# Fitting a nanobody to a helical face of a hemerythrin-like protein

A helical surface that mixes oily side chains with long, charged ones poses a double problem. A binder has to cover the nonpolar groups closely while leaving the neighboring lysines and glutamates with water or polar partners. The target here, a hemerythrin-like domain-containing protein from the Parcubacteria group, presented such a surface to a 112-residue nanobody.

Target sequence: MMFLEWNDIYSVNIKEIDSQHKNLFSLINKVQFSDKDKPNTKEEINKILDEMNDYAIYHFDTEEKYFKQFNYPKEEEHNGRHREYRDLVKKITEELNTKSIEENISEISNFLKKWWLGHIQNEDMQYSDFLNKNGLY

Starting nanobody: EVQLVESGGGLVQAGGSLRLSCVASGIDIDEDIVAWYRQPPGNERDWVATILQSSSLSADSVKGRFTVSRDNAKNTLYLQMNSLEPEDTATYYCWDYTHYIWGQGTLVTVSS

The two are predicted to dock like this:
Amino acid sequence: MMFLEWNDIYSVNIKEIDSQHKNLFSLINKVQFSDKDKPNTKEEINKILDEMNDYAIYHFDTEEKYFKQFNYPKEEEHNGRHREYRDLVKKITEELNTKSIEENISEISNFLKKWWLGHIQNEDMQYSDFLNKNGLY
Amino acid sequence: EVQLVESGGGLVQAGGSLRLSCVASGIDIDEDIVAWYRQPPGNERDWVATILQSSSLSADSVKGRFTVSRDNAKNTLYLQMNSLEPEDTATYYCWDYTHYIWGQGTLVTVSS
């Protein structure tokens, strides 16, 4: 079962960024379906969350590089959303580590799904035309 | 037509309490990740509290004093603010991470 399924409506019409968004979806599904792998330890779940966080940082760096290179007008606002994500994920992880593994997976995976769908459809979509006009496809 | 509307702000003395409401219309906030932010006069927006599916988080500056909750039947997010301090003076906004919409804000003024 897919928890978060890619759909072309999420495309920002930039191949590198769409590929990264697809990888983020795959990682979010990996977090969600850890419940079905019953032998998962707390350490294994934390490793998956670290991988997700590292990839998110890599992805944000890719976008922020292009915003700076092409002087995207909403650069500071968009970068601010990325900083808020990093701070919030850190806080969520700290608070949820006092709960059962199953509760941690449910809360964090739902947060990741809702945050990324909202961010892609509302923030990332805004830069599509701008970056395409600057030659990025 | 799609909007979040905050209410419940006002003038309150230090040590007092207020309950803010954020009513959603045109969207369903059930299962959404929703939050309260505040903007003190002349300053940037600060995160206050977020309600997840079954858990809530709050900024250290309000922890133990503010409680966020949700009533899905009323499509409403609440912020219960206790032991208010003058530094809590701000316009309070609700934010929906899923639908990516801000409310218009409600002003809270805490007098010393």

All structures and effects on binding were computed, and none was measured. Residues are numbered sequentially along each chain, not by an antibody scheme. Each round made one replacement in the parent sequence, meaning the best design up to that point.

In the starting model, all three binding loops (CDRs) reached the target. CDR1 met target Phe111 and Lys114, CDR2 lay against residues including Ile92 and Glu107, and CDR3 reached from Leu88 and Trp115 to Glu123. From the framework, binder Trp47 rested on target Leu88 and Lys91, and binder Asp60 formed a salt bridge with that lysine.

## Round 1: Tyr97 to Ser

Replacing Tyr97 in the binder's CDR3 with serine gave a large predicted loss. The tyrosine had lain against target Leu88 and Trp115, and without it the nanobody could not be placed reliably. Serine kept a hydroxyl but probably lacked the reach and surface to cover these hydrophobic residues.

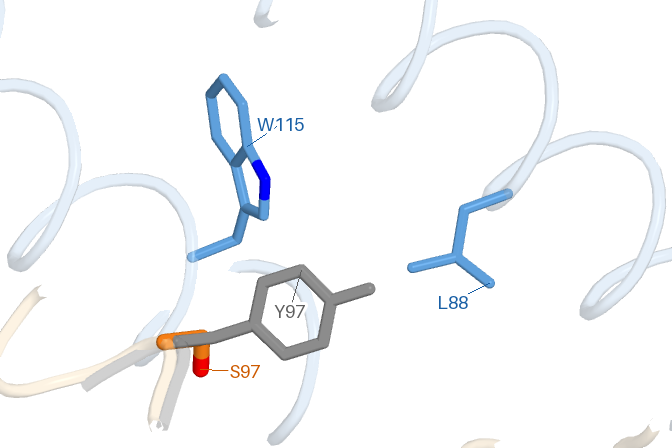
Tyr97 (gray) to Ser (orange), overlaid on the parent's pose beside target Leu88 and Trp115 (blue). These views use one predicted model apiece and draw its polar contacts as dashes; the text goes by what most predictions agree on, which may be fewer bonds.

## Round 2: Thr50 to Ser

Changing binder Thr50 to Ser, in CDR2, was computed to be strongly unfavorable. The threonine had only grazed target Leu88, yet removing its methyl group left the binding mode uncertain. So light a contact did not explain the loss, though the branched side chain may have supported the loop.

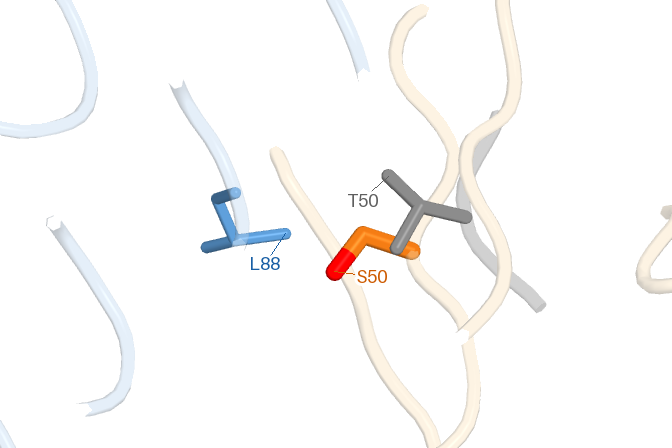
Thr50 to Ser, near target Leu88.

## Round 3: Tyr97 to Lys

With lysine in place of binder Tyr97, the design scored far below the parent sequence. No dependable arrangement replaced the packing against target Leu88 and Trp115. Since both a short polar residue and a long charged one had failed here, the broad aromatic ring was probably what mattered.

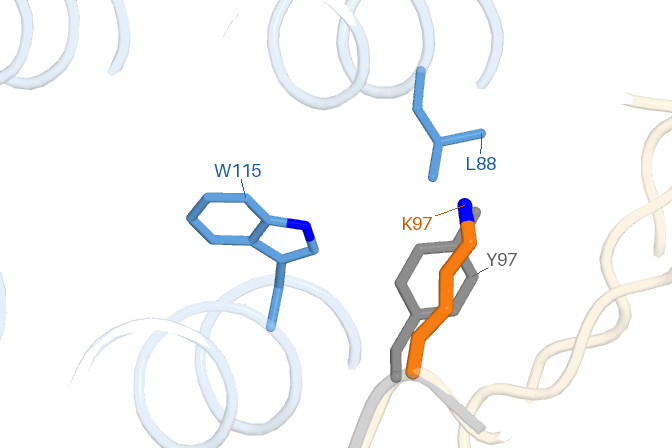
Tyr97 to Lys, overlaid on the parent's pose with target Leu88 and Trp115.

## Round 4: Tyr100 to Asp

Tyr100 to Asp, in CDR3, made the nanobody much less likely to bind, by the model. The tyrosine had covered target Gly118, Asn122 and Glu123 and hydrogen-bonded to the glutamate, whereas the variant had no well-defined position. Glycine leaves a shallow spot on a helix where a ring can lie. Aspartate presumably left it uncovered while bringing a like charge toward Glu123.

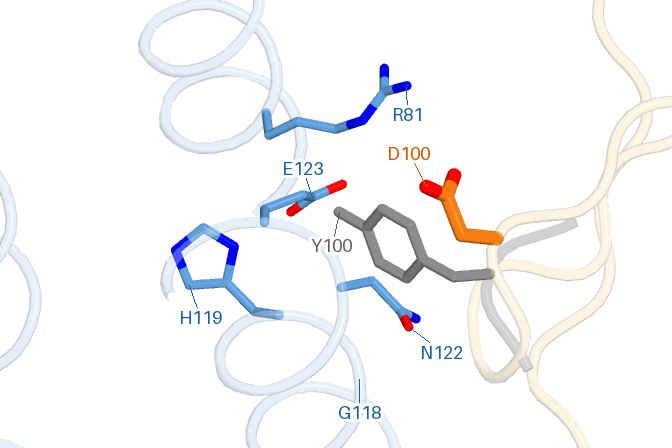
Tyr100 to Asp, with target Arg81, Gly118, His119, Asn122 and Glu123.

## Round 5: Glu31 to Val

A large predicted loss followed the replacement of binder Glu31 with valine in CDR1. Both residues hydrogen-bonded to target Lys114 through their backbone, so the contacts offered no explanation. Valine, nonpolar and branched close to the main chain, may have suited the loop poorly.

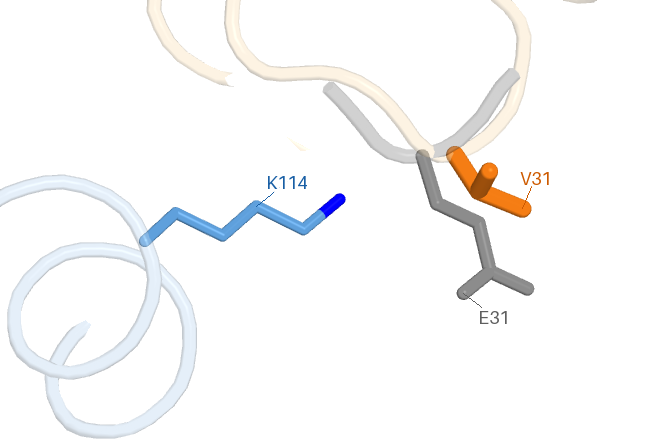
Glu31 to Val, beside target Lys114.

## Round 6: Glu31 to Gln

Glutamine at binder position 31 scored about level with glutamate and was not kept. The backbone bond to target Lys114 again persisted. Read alongside valine, this suggested that the negative charge was dispensable, while a flexible, polar side chain was useful.

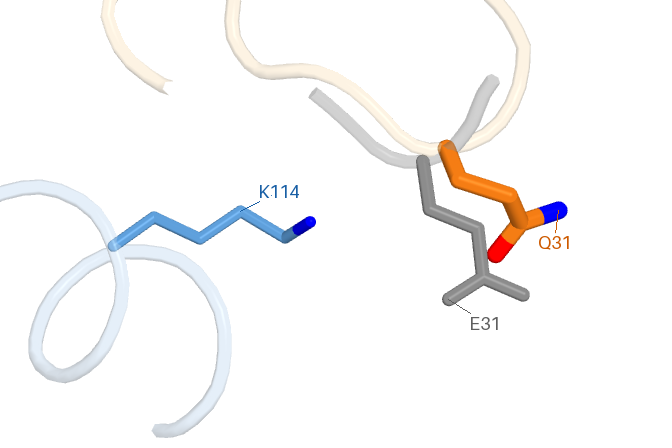
Glu31 to Gln, beside target Lys114.

## Round 7: Leu57 to Gln

In the binder's CDR2, Leu57 to Gln was computed to be highly unfavorable. Leucine had nestled against target Lys91, Ile92 and Glu95, but the variant yielded no trustworthy complex. Lysine and glutamate have hydrocarbon stems beneath their charged tips, and with Ile92 these likely formed a nonpolar patch ill suited to an amide.

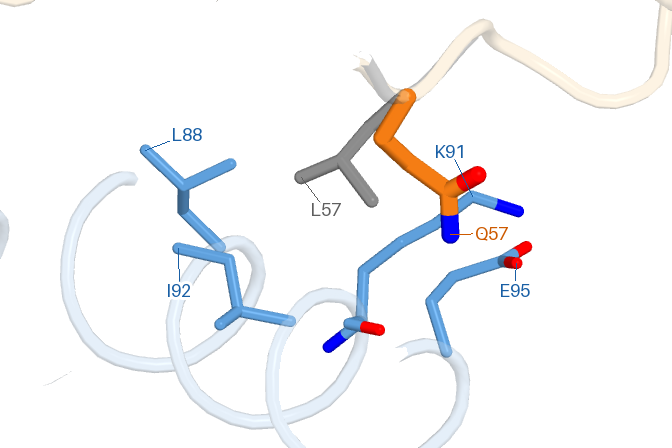
Leu57 to Gln, overlaid on the parent's pose with target Leu88, Lys91, Ile92 and Glu95.

## Round 8: Leu57 to Val

Replacing binder Leu57 with valine brought a predicted gain, and the variant became the parent sequence. Valine touched the same target residues: Lys91, Ile92 and Glu95. It preserved the hydrophobic character that glutamine had lacked, and its shorter, less flexible side chain may have fitted more easily.

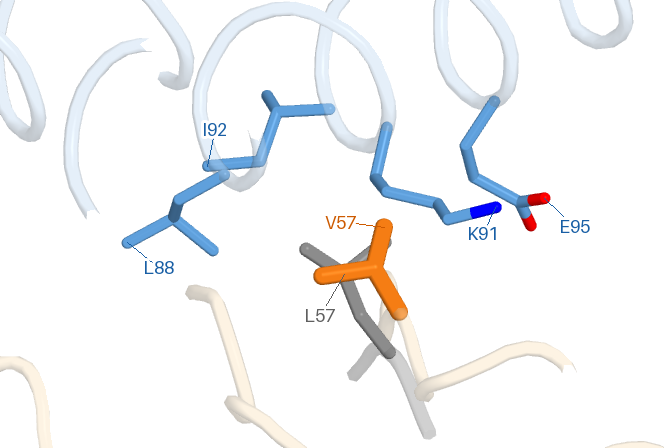
Leu57 to Val, with target Leu88, Lys91, Ile92 and Glu95.

## Round 9: Leu52 to Phe

Binder Leu52 to Phe, also in CDR2, scored below the new parent sequence. Leucine had contacted target Ile92, Glu107 and Phe111; phenylalanine exchanged Ile92 for Asn110, and the nanobody shifted.

Binder Ile33 now reached target Trp115, and binder Tyr37 packed against and hydrogen-bonded to target Arg81. However, binder Trp47 left target Leu88 and Lys91, and binder Gln53 lost its backbone bond to target Glu107. Accommodating the ring apparently cost more than the new contacts returned.

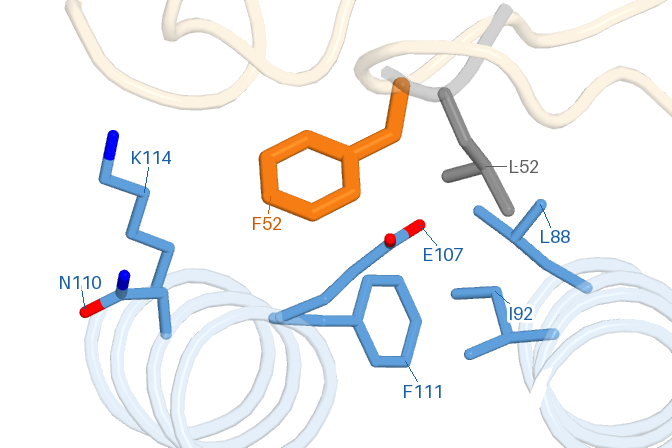
Leu52 to Phe, with the parent overlaid on the new pose near target Ile92, Glu107, Asn110 and Phe111.

## Round 10: Asp30 to Ser

Changing Asp30 to Ser in the binder's CDR1 was computed to be roughly neutral, and aspartate stayed. Neither residue made lasting contact with the target, which probably explained the indifference.

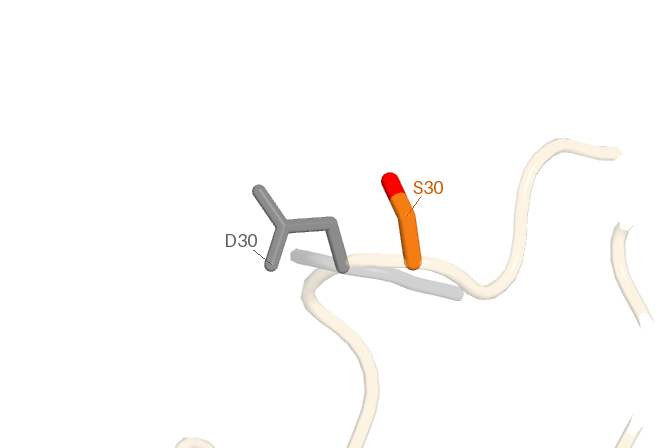
Asp30 to Ser, with no target residue near enough to draw.

## Round 11: Thr50 to Glu

With Thr50 changed to glutamate, the nanobody was far less likely to bind, by the model. The faint contact with target Leu88 gave way to an unresolved binding mode. Burying a charge could have been costly, but serine had also failed, so the position seemed to need threonine's particular shape.

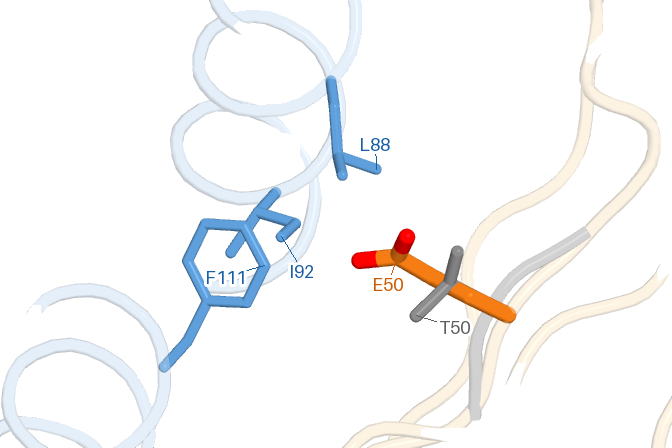
Thr50 to Glu, overlaid on the parent's pose with target Leu88, Ile92 and Phe111.

## Round 12: Ile33 to Leu

Ile33 to Leu, in the binder's CDR1, scored above the parent sequence and was carried forward with Val57. Leucine kept the contacts with target Phe111 and Lys114 and added Trp115. Elsewhere, binder Gln53 gained hydrogen bonds to target Ser106 and Asn110 and packed against the latter. Binder Leu52 lost contact with target Glu107, and binder Ser55 lost a hydrogen bond to target Lys99.

Moving the branch one carbon outward may have improved the fit against the aromatic pair, although the rearranged CDR2 contacts could also have contributed.

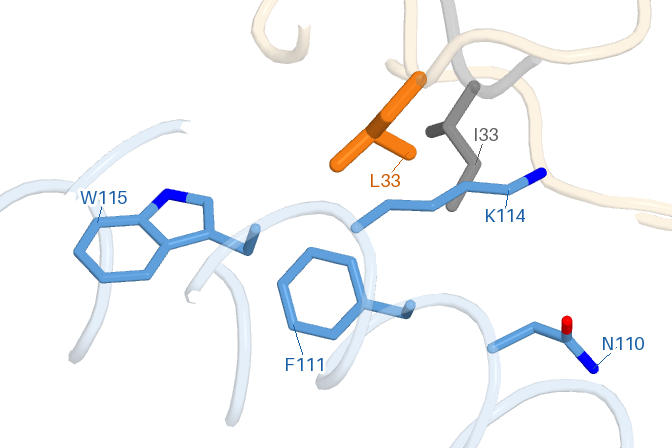
Ile33 to Leu, with target Asn110, Phe111, Lys114 and Trp115.

## Round 13: Ser56 to Thr

Replacing binder Ser56 with threonine left predicted binding essentially unchanged, so serine remained. Both CDR2 residues merely brushed target Glu95, and the extra methyl probably had little to cover. Binder Ser55 regained its hydrogen bond to target Lys99 without evident benefit.

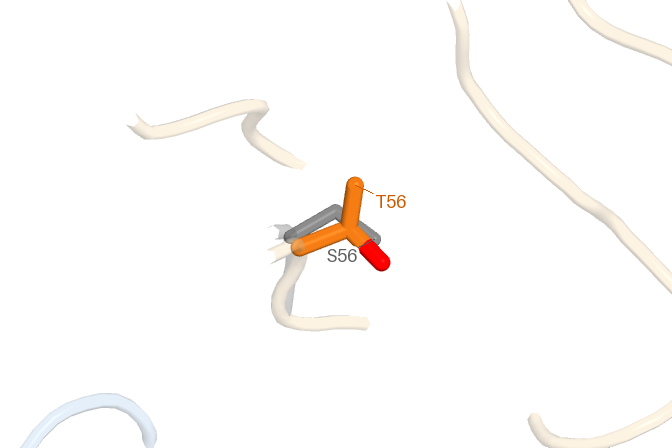
Ser56 to Thr, with no target residue close enough to show.

## Round 14: Thr98 to Asn

Thr98 to Asn, in the binder's CDR3, scored on a par with the parent sequence and was not adopted. Asparagine retained the backbone hydrogen bond to target Asn122, leaned on target Lys114 and bonded to that lysine's backbone. Meanwhile, binder Tyr37 lost its packing against target Glu84, so the changes may have cancelled out.

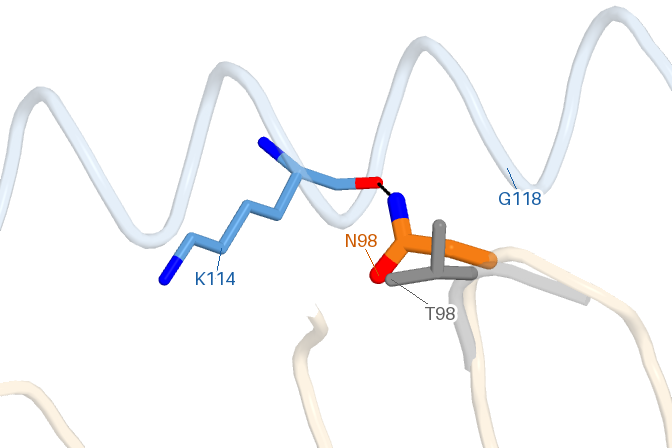
Thr98 to Asn, near target Lys114 and Gly118.

## Round 15: Thr98 to Leu

Leucine in place of binder Thr98 was computed to be favorable and joined the parent sequence. It gave up the backbone bond to target Asn122 and settled against target Leu117. Hydrogen bonds from binder Gln53 to target Asn110 and from binder Tyr100 to target Glu123 also disappeared, as did the contact of binder Leu52 with target Phe111.

Exposed hydrogen bonds compete with water and often contribute little, so burying nonpolar surface between two leucines plausibly outweighed these losses.

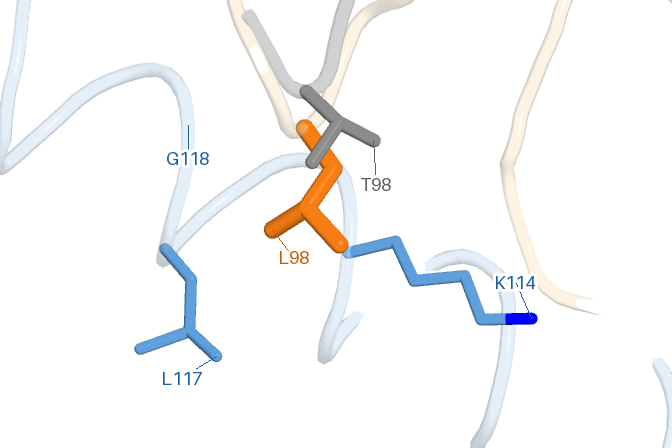
Thr98 to Leu, with target Lys114, Leu117 and Gly118.

## Round 16: Leu52 to Tyr

Changing binder Leu52 to Tyr produced a large predicted loss. Leucine by then rested only on target Ile92, and the tyrosine variant could not be positioned with confidence. Together with the milder loss for phenylalanine, this suggested limited room for a ring, with the hydroxyl perhaps adding further strain.

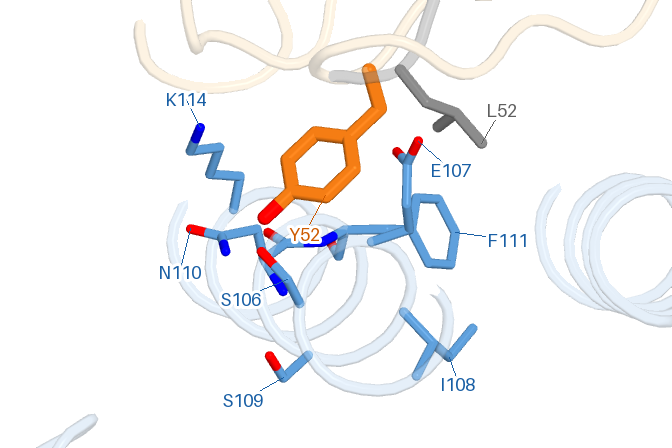
Leu52 to Tyr, overlaid on the parent's pose near target Glu107, Asn110, Phe111 and Lys114.

## Ile33 to Leu, Leu57 to Val and Thr98 to Leu together

The best design came from round 15 and carried these three replacements. It scored far above the starting nanobody, and its interface was predicted with confidence.

Final nanobody: EVQLVESGGGLVQAGGSLRLSCVASGIDIDEDLVAWYRQPPGNERDWVATILQSSSVSADSVKGRFTVSRDNAKNTLYLQMNSLEPEDTATYYCWDYLHYIWGQGTLVTVSS

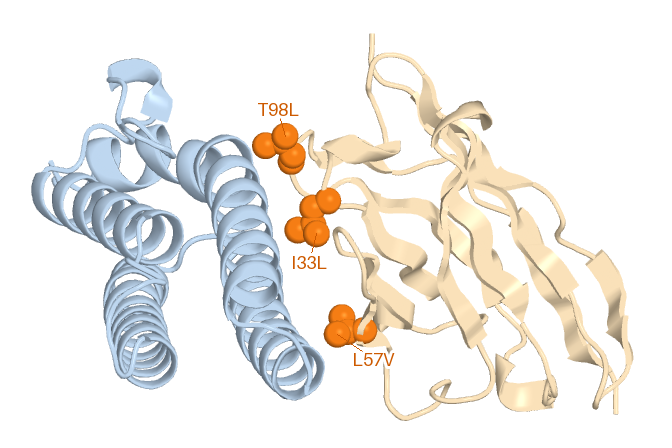
The final complex, with the target pale blue, the binder pale orange and the replaced side chains as orange spheres.

## What this target wants from a binder

The predictions favored closely fitted nonpolar side chains. On the binder, these were leucine at 33 against target Phe111 and Lys114, valine at 57 against target Lys91, Ile92 and Glu95, and leucine at 98 against target Leu117. They also favored keeping the binder's aromatic Tyr97 over target Leu88 and Trp115, and its Tyr100 over target Gly118 and nearby residues.

Polar contacts accompanied this packing in the final model. Binder residues 53 to 55 hydrogen-bonded to target Glu107, binder Tyr37 bonded to target Glu84, and binder Asp60 paired with target Lys91, although no replacement tested these positions.

On the binder, the model preferred threonine at 50 and glutamate or glutamine at 31, and tolerated the modest changes tried at 30 and 56. It argued against aromatic rings at 52, a polar amide at 57, and trading either of the interface tyrosines at 97 and 100 for a small or charged residue. Overall, predicted binding seemed to depend more on side-chain shape and nonpolar fit than on additional hydrogen bonds.